# Side-chain replacements in an antibody Fv against ribosomal protein eL22

The target is large ribosomal subunit protein eL22 from Plasmodiophoridae.

Target sequence: MAVTKRKTEKVPAGKKSAVKLSINCEVPVADGIFDMAAFETYLNERIKINGKTGVLGDNVVLSRDGKAVNVQCNIQFSKRYLKYLTQKFLKKHQLRDYIRVIADTKTSYKLKYFSIEKKEDEGK

Starting Fv, numbered sequentially along each chain: VH: EVQLVESGGGLVQPGGSLRLSCAASGFTFSNYWMVWVRQAPGKGLEWVAFILTKSSSPYYADTMKGRFTISRDNSKNTLYLQMNSLRAEDTAVYYCTRFRLTDSILDVWGQGTLVTVSS VL: DIQMTQSPSSLSASVGDRVTITCSASSSVYRVYWYQQKPGKSPKPWIYRTSNLLSGVPSRFSGSGSGTDFTLTISSLQPEDFATYYCQHQEYFIITFGQGTKVEIK

Here is the predicted structure of the unmutated complex.
Amino acid sequence: MAVTKRKTEKVPAGKKSAVKLSINCEVPVADGIFDMAAFETYLNERIKINGKTGVLGDNVVLSRDGKAVNVQCNIQFSKRYLKYLTQKFLKKHQLRDYIRVIADTKTSYKLKYFSIEKKEDEGK
Amino acid sequence: EVQLVESGGGLVQPGGSLRLSCAASGFTFSNYWMVWVRQAPGKGLEWVAFILTKSSSPYYADTMKGRFTISRDNSKNTLYLQMNSLRAEDTAVYYCTRFRLTDSILDVWGQGTLVTVSS
Amino acid sequence: DIQMTQSPSSLSASVGDRVTITCSASSSVYRVYWYQQKPGKSPKPWIYRTSNLLSGVPSRFSGSGSGTDFTLTISSLQPEDFATYYCQHQEYFIITFGQGTKVEIK
Repeated sequence: MAVTKRKTEKVPAGKKSAVKLSINCEVPVADGIFDMAAFETYLNERIKINGKTGVLGDNVVLSRDGKAVNVQCNIQFSKRYLKYLTQKFLKKHQLRDYIRVIADTKTSYKLKYFSIEKKEDEGK
Repeated sequence: EVQLVESGGGLVQPGGSLRLSCAASGFTFSNYWMVWVRQAPGKGLEWVAFILTKSSSPYYADTMKGRFTISRDNSKNTLYLQMNSLRAEDTAVYYCTRFRLTDSILDVWGQGTLVTVSS
Repeated sequence: DIQMTQSPSSLSASVGDRVTITCSASSSVYRVYWYQQKPGKSPKPWIYRTSNLLSGVPSRFSGSGSGTDFTLTISSLQPEDFATYYCQHQEYFIITFGQGTKVEIK
């Protein structure tokens, strides 16, 4: 199904809400336990547009900038949806229990560790 | 108290197979990532494989891919290394070691088990 | 893949000497880790994230460096410090060790 090719560079008036979001993965990347390429691939495959995955087109552009993944959106794409997908990726890769997705700026998140192992191993 | 004990090493012919086991005690095994590291006699440390908390997340050194399989049984507190198509250069002491996320370091090591591949 | 090369491969030193071991990466890395191994024994964690000593590691040890060049320094060598030291880097769960530096008594 060859649905569309973008024919015009004009942005419709309703595209004033275009936004750039990011997730800073610096800490776990520097520690060598987070795969940025796999994360970008996951987002590219899992972001839904009109209820469908794998069809980002020109509506959502993913890029990597050092230790962050950037999401450039021409449509409504919530910061909370980005957090949700990031948490799903962390769970798929067995990192959810060790890494939290924390708000950093109005348009960004960062990955941060939390520790659970010492208290559980010591008991009470 | 925290302990890792490797077993299953021995003498095996080239092309043969061997399964190493590592028994863990003194900590909640299912919460920790685990690693195999080997050391040929008189040589340095060489990473073999890395596994997260479930067997579905293994990582291998390139030279081991396709021949070695890391796995774990969290109900038995045991880490495994299945080694197939063994070669003379696989002769080494094999260490089971624990990855500690807070420091990102291999913090607990077993005494190792010797694998000798010789005809 | 990134290779870690230690220098020297071995050294002889006297008690009280200042000893410096270098670890060079083939390209820039964020952090290195150090392990001590005595003959017939398993490695011990020694320094994490380049410069932080593990609990129980004597203060005469220090780690430093950035980019491609990292060092482990012993300010005044003691008899219990004679061992082989390994640097280590990791990236995307891939672990790479240096070839080791053996520190021997003179």

All structures and outcomes here come from computation, not from measurements of binding.

## VH T28V

VH T28V leaves predicted binding about the same. The CDR-H1 threonine only grazes target E120 and D121, and valine finds no steady partner, suggesting that this position contributes little. The starting design stays.

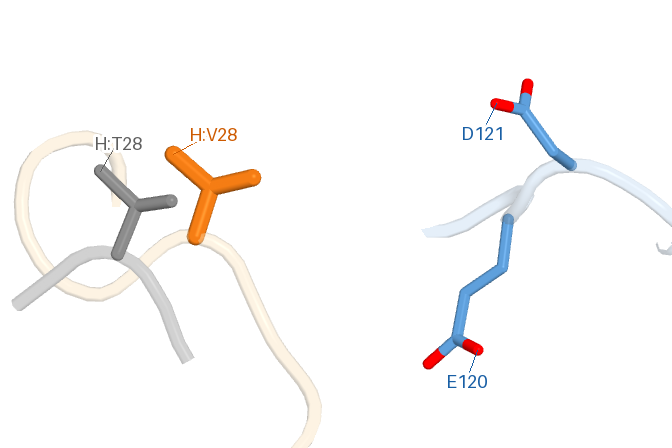
VH T28V near target E120 and D121, with the old side chain gray, the new one orange and target residues blue. In every panel, a dashed line is a polar contact in that particular model; the text counts only contacts that most of the models share.

## VL F93K

VL F93K is level with the start by the score and is not kept. In CDR-L3, phenylalanine packs on target I33 and shares a backbone hydrogen bond with target G32, whereas lysine merely brushes target G32 and H93. VH L101 gains contact with target I33, which may compensate.

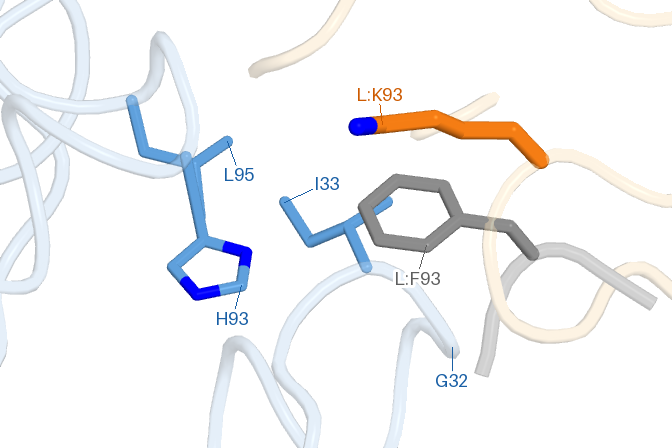
VL F93K with target G32, I33, H93 and L95.

## VH Y32F

Predicted binding hardly changes with VH Y32F, which is set aside. The CDR-H1 tyrosine lies against target E117 and D121 and hydrogen bonds to the latter. Phenylalanine lacks the hydroxyl and holds no steady contact, so these interactions seem dispensable.

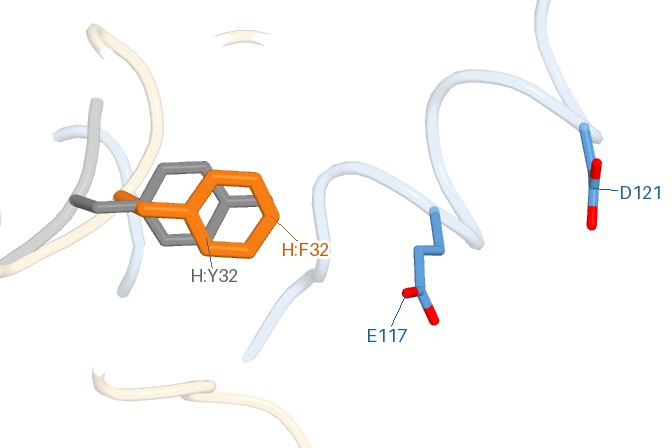
VH Y32F with target E117 and D121.

## VH R100K+T102A

VH R100K+T102A is a better predicted binder and becomes the best design so far. Both original CDR-H3 residues have only fleeting contact near target E117. Now VH K100 forms a salt bridge with target D121, and the backbone of VH A102 hydrogen bonds to target E117. A positive charge plausibly suits this acidic stretch, though arginine was positive too, and neither replacement is tested alone.

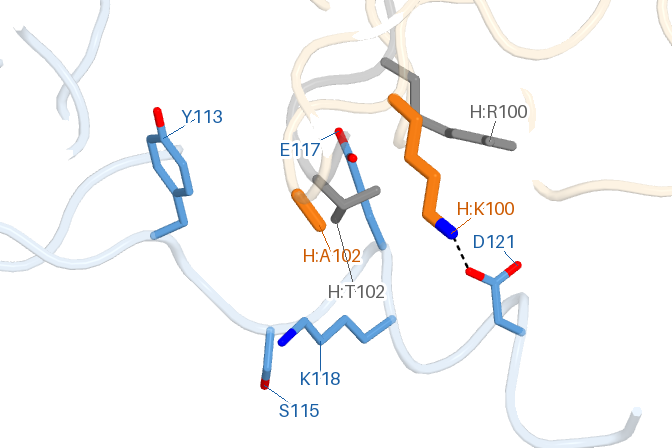
VH R100K+T102A with target S115, E117 and D121.

## VL Q90R+Y92N

VL Q90R+Y92N is predicted to strengthen binding and is carried forward. In CDR-L3, arginine keeps glutamine's hydrogen bond to the target D31 backbone and adds packing on target G32. Asparagine gives up tyrosine's hydrogen bond to target H93 but retains the backbone bond with target G32 and the contact with target D35. Extra positive charge near these aspartates may help, although the credit belongs to the pair.

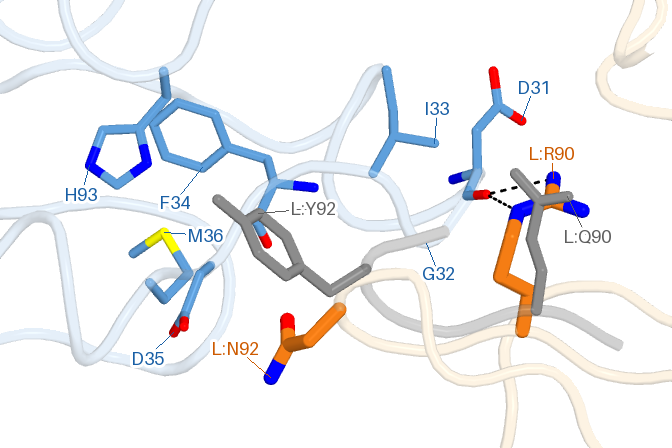
VL Q90R+Y92N with target D31, G32, D35 and H93.

## VH S104A

VH S104A is superior by the score and joins the best design so far. The CDR-H3 serine both touches and hydrogen bonds to target D31, while alanine only touches it. The contacts do not explain the gain. Possibly the hydroxyl costs more to strip of water than its bond repays.

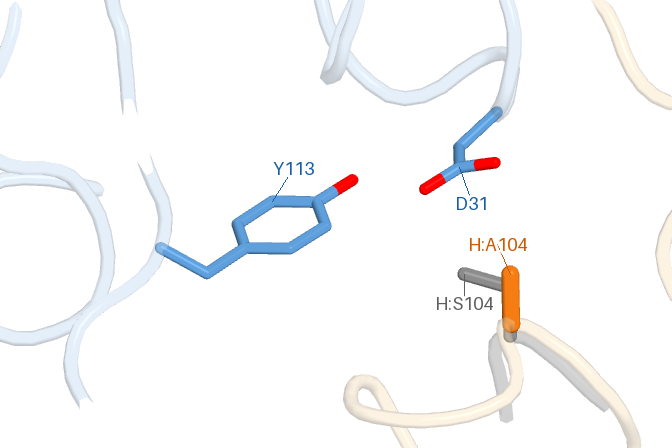
VH S104A with target D31 and Y113.

## VH S56T + VL N92F

This mutant is a poorer predicted binder and is dropped. In CDR-H2, threonine loses serine's hydrogen bond to target Q94. VL F92 keeps its backbone bond and adds contact with target F34, but VL R90 no longer packs on target G32. Either loss could outweigh the new aromatic contact.

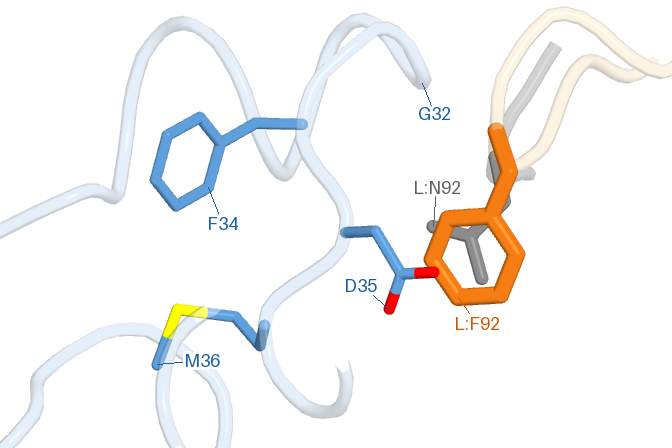
VL N92F with target G32, F34 and D35.

## VH S57Q

VH S57Q makes no appreciable difference to predicted binding, so serine stays. The longer glutamine rests against target Q94 instead of hydrogen bonding to it, apparently an even trade at this CDR-H2 position.

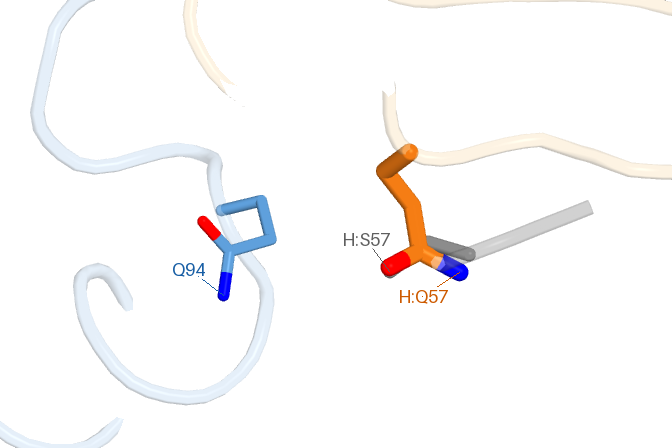
VH S57Q with target Q94.

## VH L52Y+L101E

VH L52Y+L101E is predicted to weaken binding greatly and is discarded. In CDR-H2, tyrosine preserves leucine's contact with target Q94 and also reaches target H93, hydrogen bonding to its backbone. In CDR-H3, VH L101 lies against target I33, Y98 and Y113, but glutamate retains only Y98. A charge in this hydrophobic patch is a likely cost, though the bulkier tyrosine may share the blame.

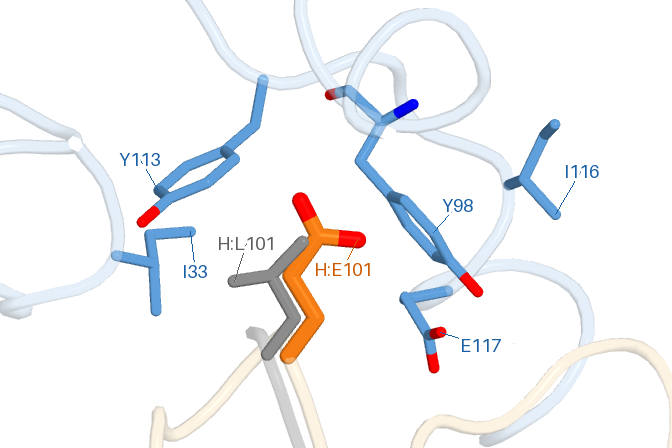
VH L101E with target I33, Y98 and Y113.

## VL R31N

By the score, VL R31N is comparable to the best design so far, which stands. The CDR-L1 arginine packs on target A30 and forms a salt bridge with target D31, while asparagine only skims A30. The bridge seems expendable, perhaps because VL R49 also pairs with that aspartate.

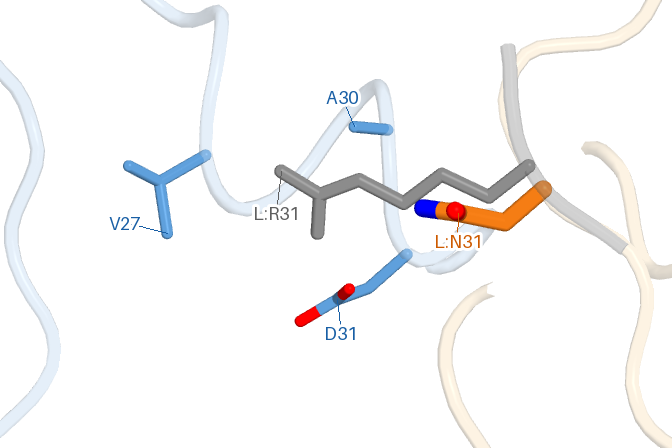
VL R31N with target A30 and D31.

## VL R49F

VL R49F is far inferior by the score and is rejected. The CDR-L2 arginine forms a salt bridge with target D31, which phenylalanine cannot do. The mutant cannot be placed on the target reliably, so its contacts are unknown, but the result suggests that this charge pair anchors the complex.

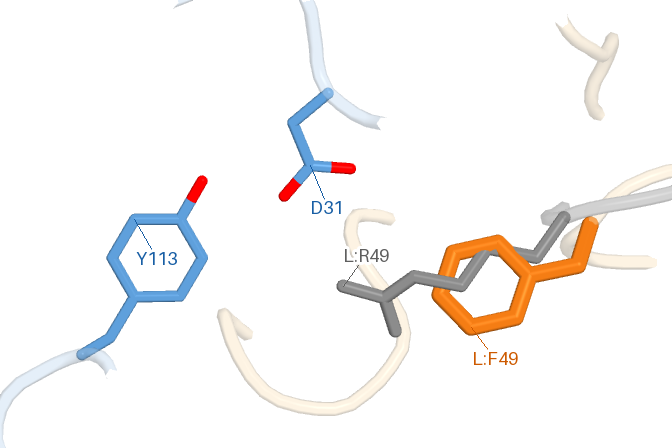
VL R49F with target D31 and Y113.

## VH L101Q + VL R90H

This mutant is a much poorer predicted binder and goes no further. VH Q101 touches and hydrogen bonds to target Y98 but lets go of target I33 and Y113. VL H90 keeps the bond to the target D31 backbone while losing contact with target G32. As with glutamate, a polar group at VH 101 may fit the hydrophobic patch badly, but again a second replacement clouds the cause.

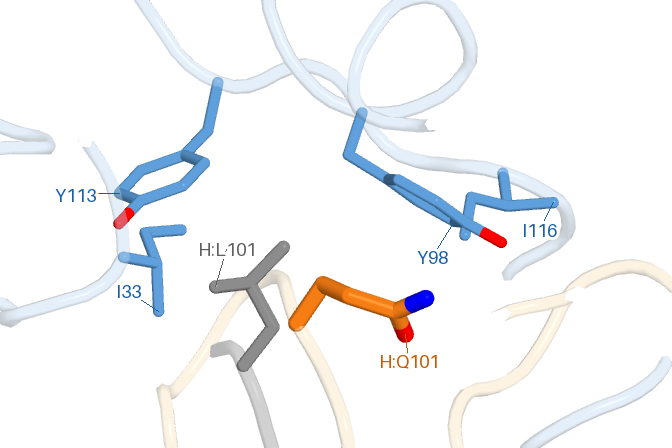
VH L101Q with target I33, Y98 and Y113.

## VH F99M + VL N92S

VH F99M + VL N92S is predicted to weaken binding sharply and is not adopted. Methionine in CDR-H3 fails to hold phenylalanine's contact with target I33, and VL S92 keeps its backbone bond but leaves target D35. The binder also shifts, taking VH L52 and S56 away from target Q94 and breaking the salt bridge from VL R49 to target D31. The original side chains may help seat the Fv, though their roles cannot be separated.

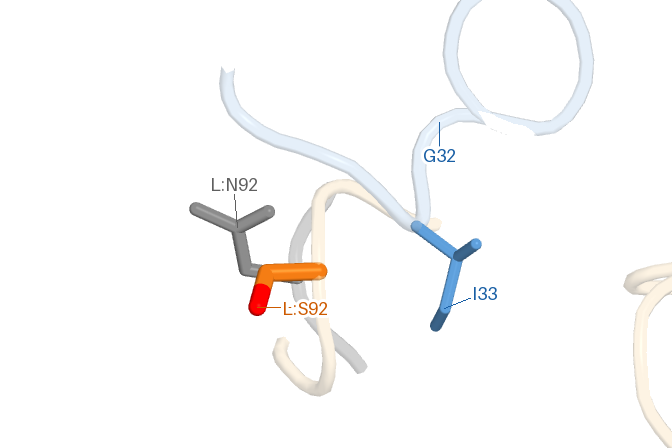
VL N92S with target G32 and I33, the previous binder superimposed on the new pose.

## VH L101V

With VH L101V, predicted binding is essentially unchanged, and leucine is retained. Valine loses target I33 but stays against target Y98 and Y113, and it also touches target E117, bonding to it through the backbone. Alongside the glutamate and glutamine mutants, this suggests that a nonpolar side chain reaching both tyrosines matters more than its exact size.

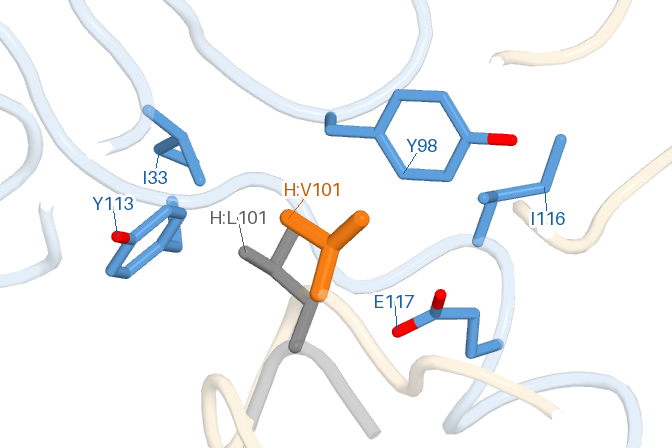
VH L101V with target I33, Y98, Y113 and E117.

## VH W33V

VH W33V is inferior by the score, so tryptophan stays. Its broad ring in CDR-H1 spans target I33, L95 and Y98, whereas valine reaches only Y98. New contacts elsewhere, including a salt bridge from VH K54 to target D97, apparently fail to make up for the lost hydrophobic coverage.

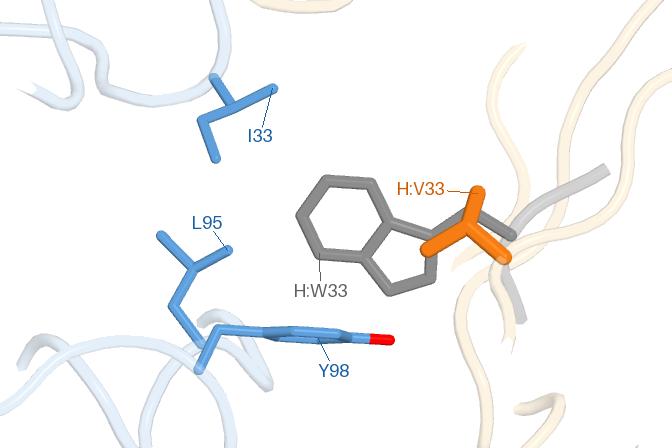
VH W33V with target I33, L95 and Y98.

## VL Y30E

VL Y30E neither raises nor lowers predicted binding appreciably and is not kept. The CDR-L1 tyrosine packs on target V29 and A30 and hydrogen bonds to the target G66 backbone. Glutamate keeps A30 and swaps the rest for packing and a salt bridge with target K67, which seems to balance out.

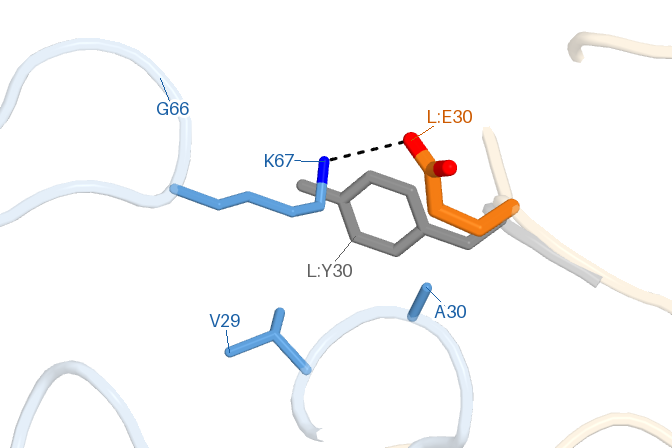
VL Y30E with target V29, A30, G66 and K67.

## What the predictions favor

The best design overall carries VH R100K+T102A+S104A and VL Q90R+Y92N. It is a far better predicted binder than the start, with a moderately confident modelled interface.

Its sequence: VH: EVQLVESGGGLVQPGGSLRLSCAASGFTFSNYWMVWVRQAPGKGLEWVAFILTKSSSPYYADTMKGRFTISRDNSKNTLYLQMNSLRAEDTAVYYCTRFKLADAILDVWGQGTLVTVSS VL: DIQMTQSPSSLSASVGDRVTITCSASSSVYRVYWYQQKPGKSPKPWIYRTSNLLSGVPSRFSGSGSGTDFTLTISSLQPEDFATYYCQHRENFIITFGQGTKVEIK

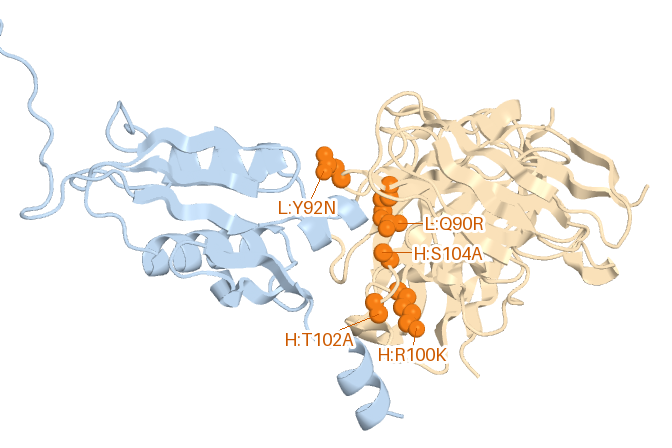
The final complex, with the target pale blue, the binder pale orange and side chains that differ from the start as orange spheres.

The predictions favor nonpolar cover over target I33, L95, Y98 and Y113: a large aromatic at VH 33, leucine or valine at VH 101, and probably phenylalanine at VH 99. At target D31 they favor arginine at VL 49 and alanine over serine at VH 104. CDR-L3 holds the backbone of target D31 and G32, with VL R90 and N92 favored as a pair, while CDR-H2 meets target Q94 with leucine and small polar side chains. VH K100 and A102 are also favored together, although their contacts with the target's acidic end do not persist in the final model.

VH 28, 32 and 57 and VL 30, 31 and 93 each tolerate the replacement tried. The changes to avoid are swapping VL R49 for an uncharged aromatic, shrinking VH W33 and, on the evidence of paired replacements only, putting a polar or charged side chain at VH 101 or altering VH F99 or S56 together with VL N92.